Nanobody substitutions against a DUF1694 domain-containing protein from Bacillaceae

Target sequence: MGRDVNDLLEKAIYGNPETKPAERRLFLTTIFERVYIALTKKQVQAAPVYREVEQTMAKANNLHLFLNGNLAYSDYAAYIKIAVSQNVPYTVVNPPTPTPFALVLADKSQPVQKADRFIKDDLYEIDMAAD

Starting nanobody, numbered sequentially rather than by an antibody scheme: QVQLQESGGGLVQAGGSLRLSCAASGSISRILEMGWYRQAPGKEREFVAAIDDDGRTDYADSVKGRFTISRDNAKNTVYLQMNSLKPEDTAVYYCAVIYEGDYISSYWGQGTQVTVSS

A model of the two together, with the target as the first chain:
Amino acid sequence: MGRDVNDLLEKAIYGNPETKPAERRLFLTTIFERVYIALTKKQVQAAPVYREVEQTMAKANNLHLFLNGNLAYSDYAAYIKIAVSQNVPYTVVNPPTPTPFALVLADKSQPVQKADRFIKDDLYEIDMAAD
Amino acid sequence: QVQLQESGGGLVQAGGSLRLSCAASGSISRILEMGWYRQAPGKEREFVAAIDDDGRTDYADSVKGRFTISRDNAKNTVYLQMNSLKPEDTAVYYCAVIYEGDYISSYWGQGTQVTVSS
């Protein structure tokens, strides 16, 4: 049986507007179309940090970083340091219901053109299988 | 800043109905979504229903067909009509809004108790 999260992601990719409330629960209050990068819990906890986050912060404007407050500060502190150095504002969000995502880097207001917003490595697969 | 006031909770017999209200005040022009969550004793908070600024709705499977969310944009109030109530609907119900200022944030009410007796 497929995962509700994966099913939601497929609907969001095809632009189904009825998914937006569910997207906000999944992506730490923002919606799929604004997401540059989303990392799962284990990806955020991993060392070293995912370079794709820093690279995106250096190149894109109008960004906001959302972090999952269910993680310990030490898990995401390095990402906060990068965001501060790049003048990217951040918010630590307390999700109202469980989500596999622990970091979302997004445009504040506009949709982004991006073919893939996820880094589908072993850690991603572990976290997405658990949901 | 957004402030939320829930009302309409109470005690009701199984099979009965209640209507919850949540009025938003403050900087309300940028509310993207209003919704309801609930938490029963000893359980994790769960999603109930949401309505966005375009009127699109989402419902938890456990309440579909029994609960209806609606929004009065003139009063910045969201309503949850709860019909065919069951004892398992007993919980504290929280109103929540998604607000877009310089960044997206959320605001929560203090909750209203709904108790459904068998």

Every structure and binding outcome here was computed, and nothing was measured.

The first step, D52N in CDR2, was flagged as a predicted affinity loss. The aspartate had only grazed target K20 and R24, whereas the asparagine hydrogen-bonded to R24 and binder A50 settled against target P21. Giving up a negative charge beside basic residues probably cost more than those contacts returned. The starting design remained the reference, the best so far and the base for the next step.

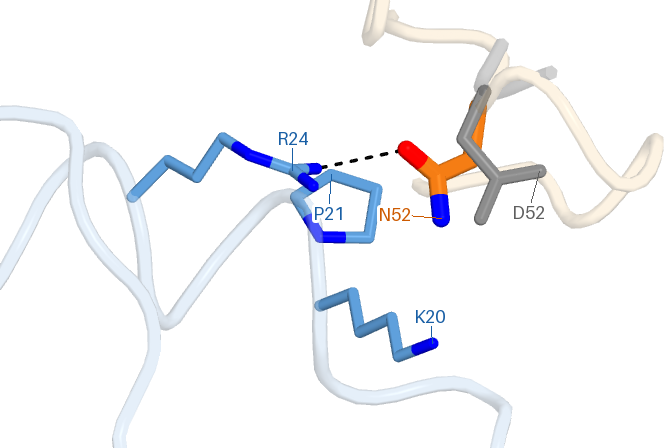
D52N near target K20, P21 and R24, with the old side chain in gray, the new one in orange and target residues in blue. Here and below, any dashes link polar atoms that lie close in one sampled model; the text follows the consensus of the predictions, so the two can differ.

The predicted effect of A50M+I104L on binding was strongly unfavorable. In the reference, A50 of CDR2 lay at the edge of target P21, and I104 of CDR3 packed against target T29, T30 and F66. The variant could not be placed reliably on the target. Methionine may have crowded P21, or leucine may have fitted its patch poorly, but the effects could not be separated.

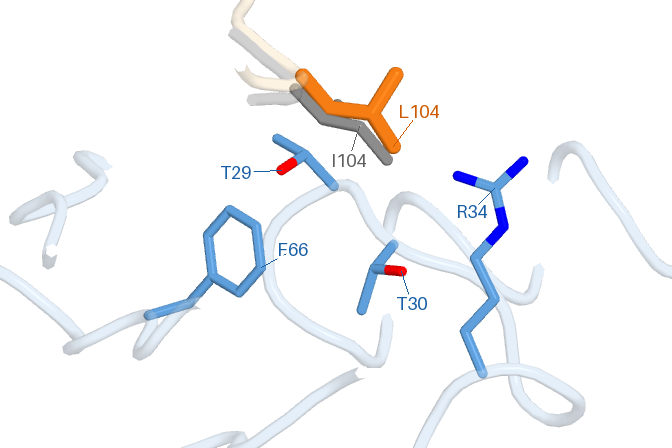
I104L overlaid on the reference pose, with target T29, T30, R34 and F66.

When L32I was introduced into CDR1, modelled binding held steady. Isoleucine packed against target R24, which leucine had only brushed, but the closer contact brought no clear benefit and the substitution was set aside.

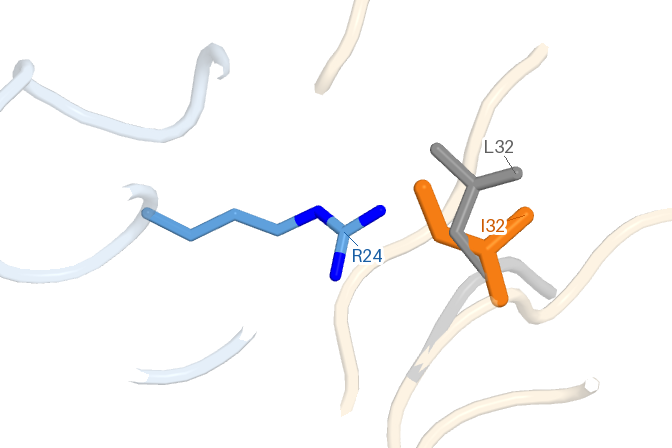
L32I beside target R24.

A50S+I98L was flagged as a large predicted affinity loss. It put a hydroxyl near the nonpolar ring of target P21 and moved the branch point of the CDR3 side chain that had rested on target R24. Either could have disturbed the fit, and no dependable pose emerged to show which.

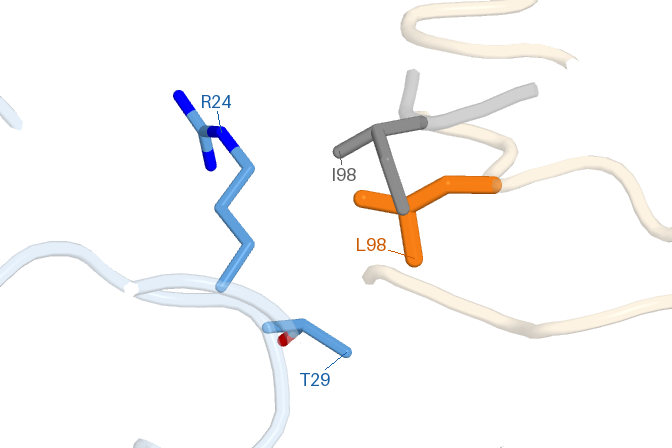
I98L with target R24 and T29.

The computed effect of E33Y, in CDR1, was strongly unfavorable. The glutamate had packed on target P21 and formed a salt bridge with R24, while the tyrosine variant had no credible bound arrangement. A bulky, neutral ring was probably a poor match for this basic part of the target.

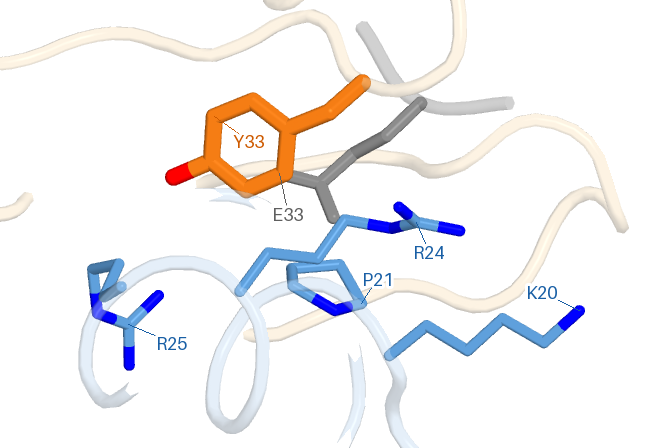
E33Y among target K20, P21, R24 and R25.

With L32I+R56S, predicted binding improved. I32 again packed on target R24. In CDR2, R56 had lain against target P17, and serine instead hydrogen-bonded to that residue's backbone. Binder D52 and D54 gained salt bridges to target R24 and K20 respectively, and binder A50 packed on P21. Since L32I alone had been neutral, R56S was the likelier cause, perhaps because removing a long, positive side chain let the acidic loop approach the basic target. This design became the reference.

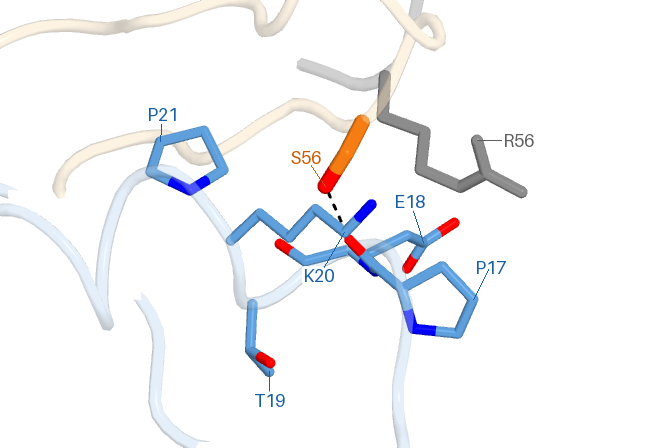
R56S beside the target stretch from P17 to P21.

D52W+T57R, both in CDR2, drew a flag for a large predicted affinity loss. D52 had packed on target K20 and paired with R24, while T57 had only skimmed target E18 and P21. The variant yielded no trustworthy pose. Replacing the acid with a large ring and adding a positive charge could each have worked against this surface.

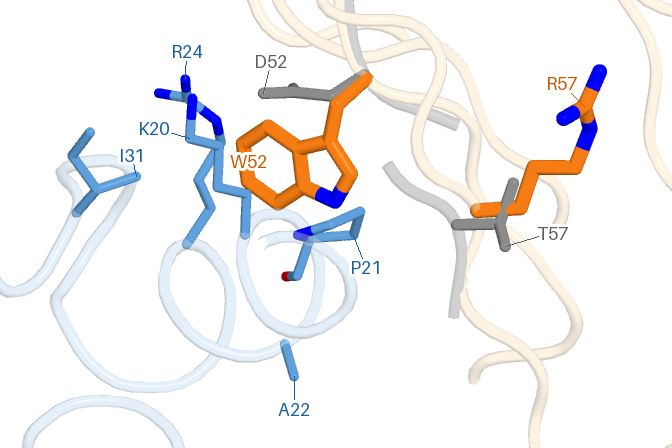
D52W+T57R overlaid on the reference pose, with target K20, P21, A22, R24 and I31.

The modelled effect of A50S+D52S was strongly unfavorable, and the complex could not be positioned with confidence. The substitutions replaced the alanine resting on target P21 and the aspartate paired with R24. Even small replacements did not rescue these positions, which suggested that chemistry mattered as well as bulk, although neither substitution was isolated.

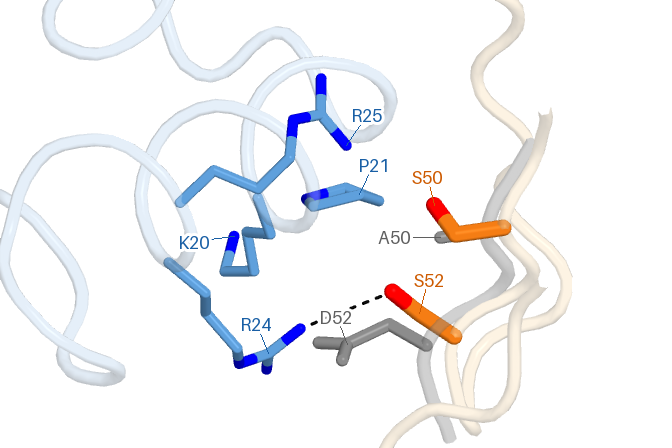
A50S+D52S with target K20, P21, R24 and R25.

When I32V+T57D entered the reference, predicted binding improved. Valine kept the packing on target R24, and D57 made only glancing contact with target T19 and P21. Nearby, binder S56 hydrogen-bonded to the backbone of target K20 and binder D58 packed on T19, although binder E33 lost its salt bridge to R24. Extra negative charge or a small shift of CDR2 may have helped, but neither substitution could be credited alone. Both were carried forward.

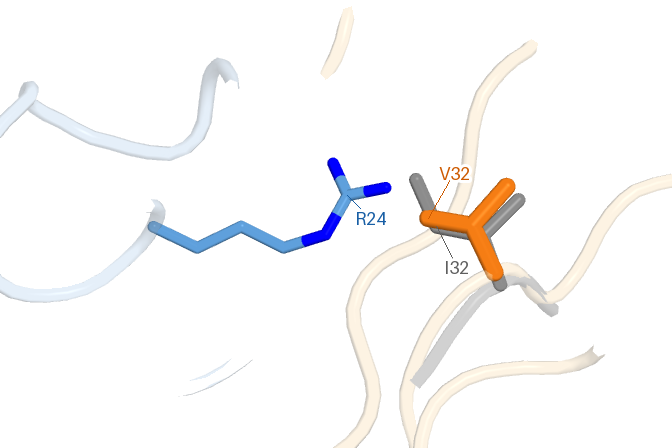
I32V beside target R24.

I104F, in CDR3, was flagged as a predicted affinity gain. Isoleucine had packed on target T29 and F66, whereas phenylalanine lay against H64 and F66 on the target's strands. An aromatic ring plausibly matched those ring-bearing residues better than a branched aliphatic chain did. The substitution joined the reference.

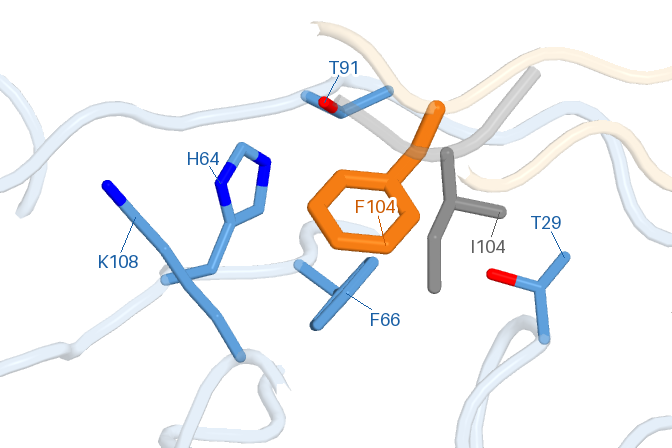
I104F with target T29, H64, F66, T91 and K108.

The predicted effect of E33D was unfavorable. Glutamate had packed on both target P21 and R24, and the shorter aspartate kept only R24. With the charge unchanged, the result suggested that reach mattered at this CDR1 position.

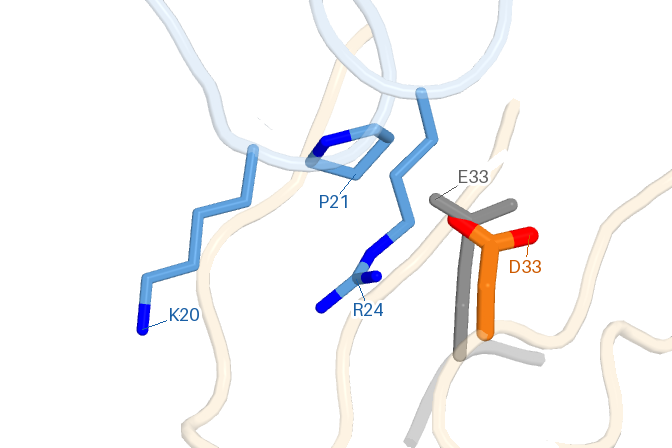
E33D near target K20, P21 and R24.

When D54W+E100Q was introduced, modelled binding declined sharply, and no reliable pose was found. D54 in CDR2 had formed a salt bridge with target K20, and E100 in CDR3 had bridged to target R24 and R34. Removing both acids was a plausible cause, though their shares, and that of the tryptophan's bulk, remained unknown.

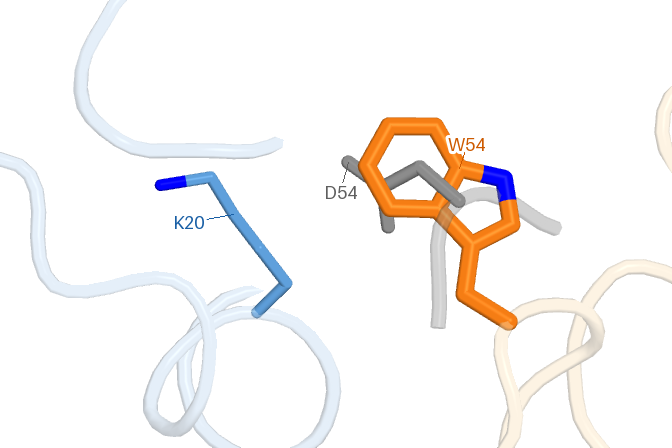
D54W beside target K20.

I51V was flagged as probably making no difference to predicted affinity. Both side chains at this CDR2 position made only marginal contact with target P21, so trimming a methyl group changed little at the interface. The reference kept isoleucine.

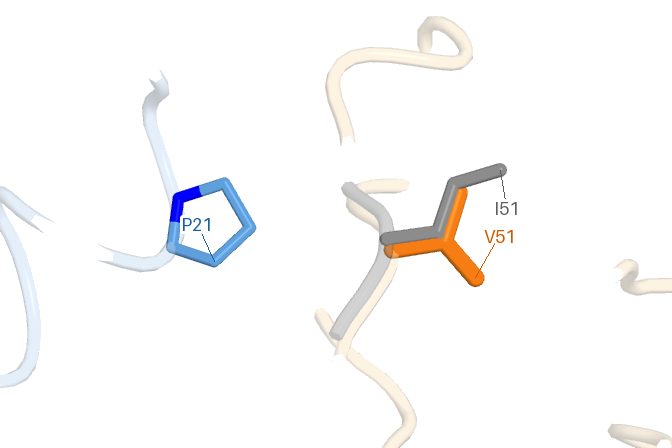
I51V near target P21.

The computed effect of D58H, in CDR2, was strongly unfavorable. Aspartate had packed on target T19 and P21 and formed a salt bridge with R25, whereas histidine only packed on P21 and A22. Binder E33 and Y37 picked up polar contacts to R25, but E33 lost target P21, Y37 lost target T97, and binder D52 lost its packing on R24. The rearrangement apparently could not replace an acid at position 58.

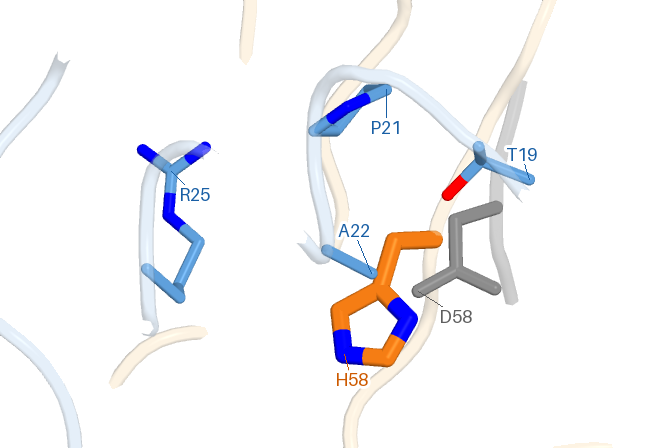
D58H with target T19, P21, A22 and R25.

With S56Q+F104W, predicted binding declined. Glutamine kept the hydrogen bond to the backbone of target K20 but lost the packing there. Tryptophan retained target H64 and F66, reached T29 and T91, and added a backbone hydrogen bond to T91. Binder E33 regained its salt bridge to R24, yet binder D52 lost packing on K20 and R24, and D54 on K20. Either larger side chain might have eased CDR2 away from the target, outweighing the broader CDR3 contact.

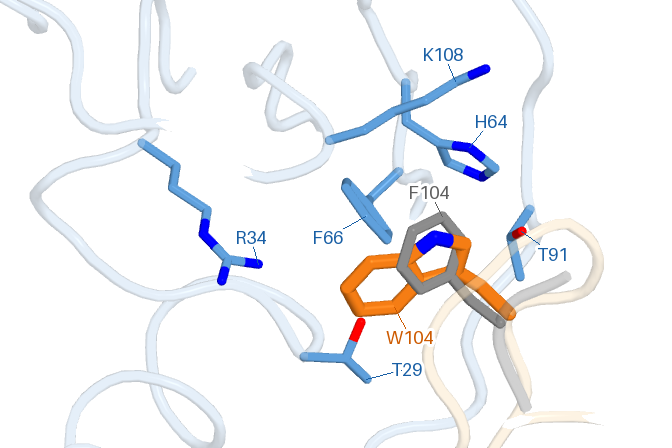
F104W with target T29, R34, H64, F66, T91 and K108.

D57G+D58T was flagged as a large predicted affinity loss. Position 57 stayed peripheral, while T58 kept target P21 but lost T19 and the R25 salt bridge. Binder E33 again paired with R25, and binder F47 and S56 reached target T97 and P17. However, binder Y37, A50 and D54 lost packing on T97, P21 and K20 respectively. The pattern resembled D58H and pointed to the missing acid at 58, though the glycine may have contributed.

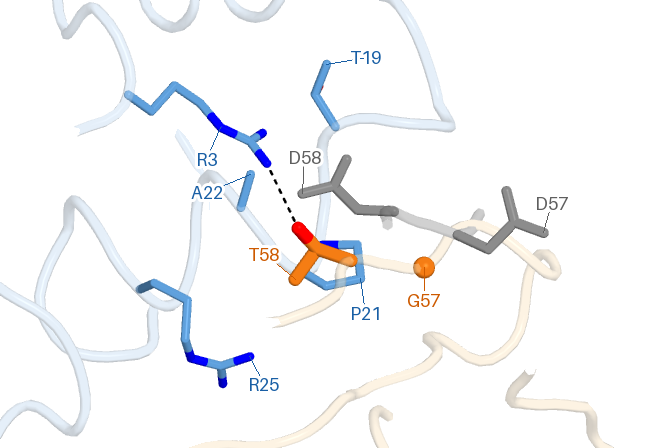
D57G+D58T with target R3, T19, P21, A22 and R25.

The best design overall was the reference established by I104F. It differed from the start by L32V+R56S+T57D+I104F, had a confidently modelled interface, and was predicted to bind far better.

Final sequence: QVQLQESGGGLVQAGGSLRLSCAASGSISRIVEMGWYRQAPGKEREFVAAIDDDGSDDYADSVKGRFTISRDNAKNTVYLQMNSLKPEDTAVYYCAVIYEGDYFSSYWGQGTQVTVSS

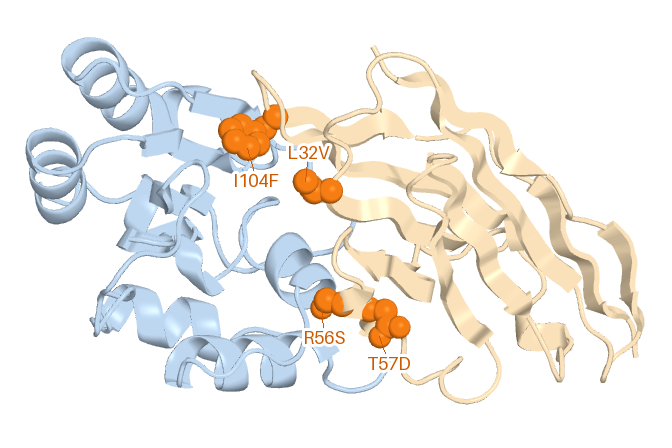
The final complex, with the target in pale blue, the binder in pale orange and the side chains that differ from the start as orange spheres.

The predictions favored an acidic binder face against the target's basic helical residues. Binder D52 paired with target R24, D54 with K20, D58 with R25, and E100 with R24 and R34. Single substitutions supported the acids at 52 and 58 most directly, as well as a full-length glutamate at 33 spanning P21 and R24. Around target K20 and P21, the favored design had small side chains, alanine at 50 and serine at 56. A phenylalanine at 104 suited target H64 and F66.

Binder V32 and I98 supplied aliphatic packing on target R24, with some latitude at 32. The untested framework residues Y37, R45, F47 and W108 together covered target R25, P96 and T97. The predictions argued against neutralizing the interface acids, shortening E33, or bringing positive charge or bulky side chains into CDR2, although much of that evidence came from paired substitutions. New contacts did not make up for losing the charge pairing and close fit of that loop.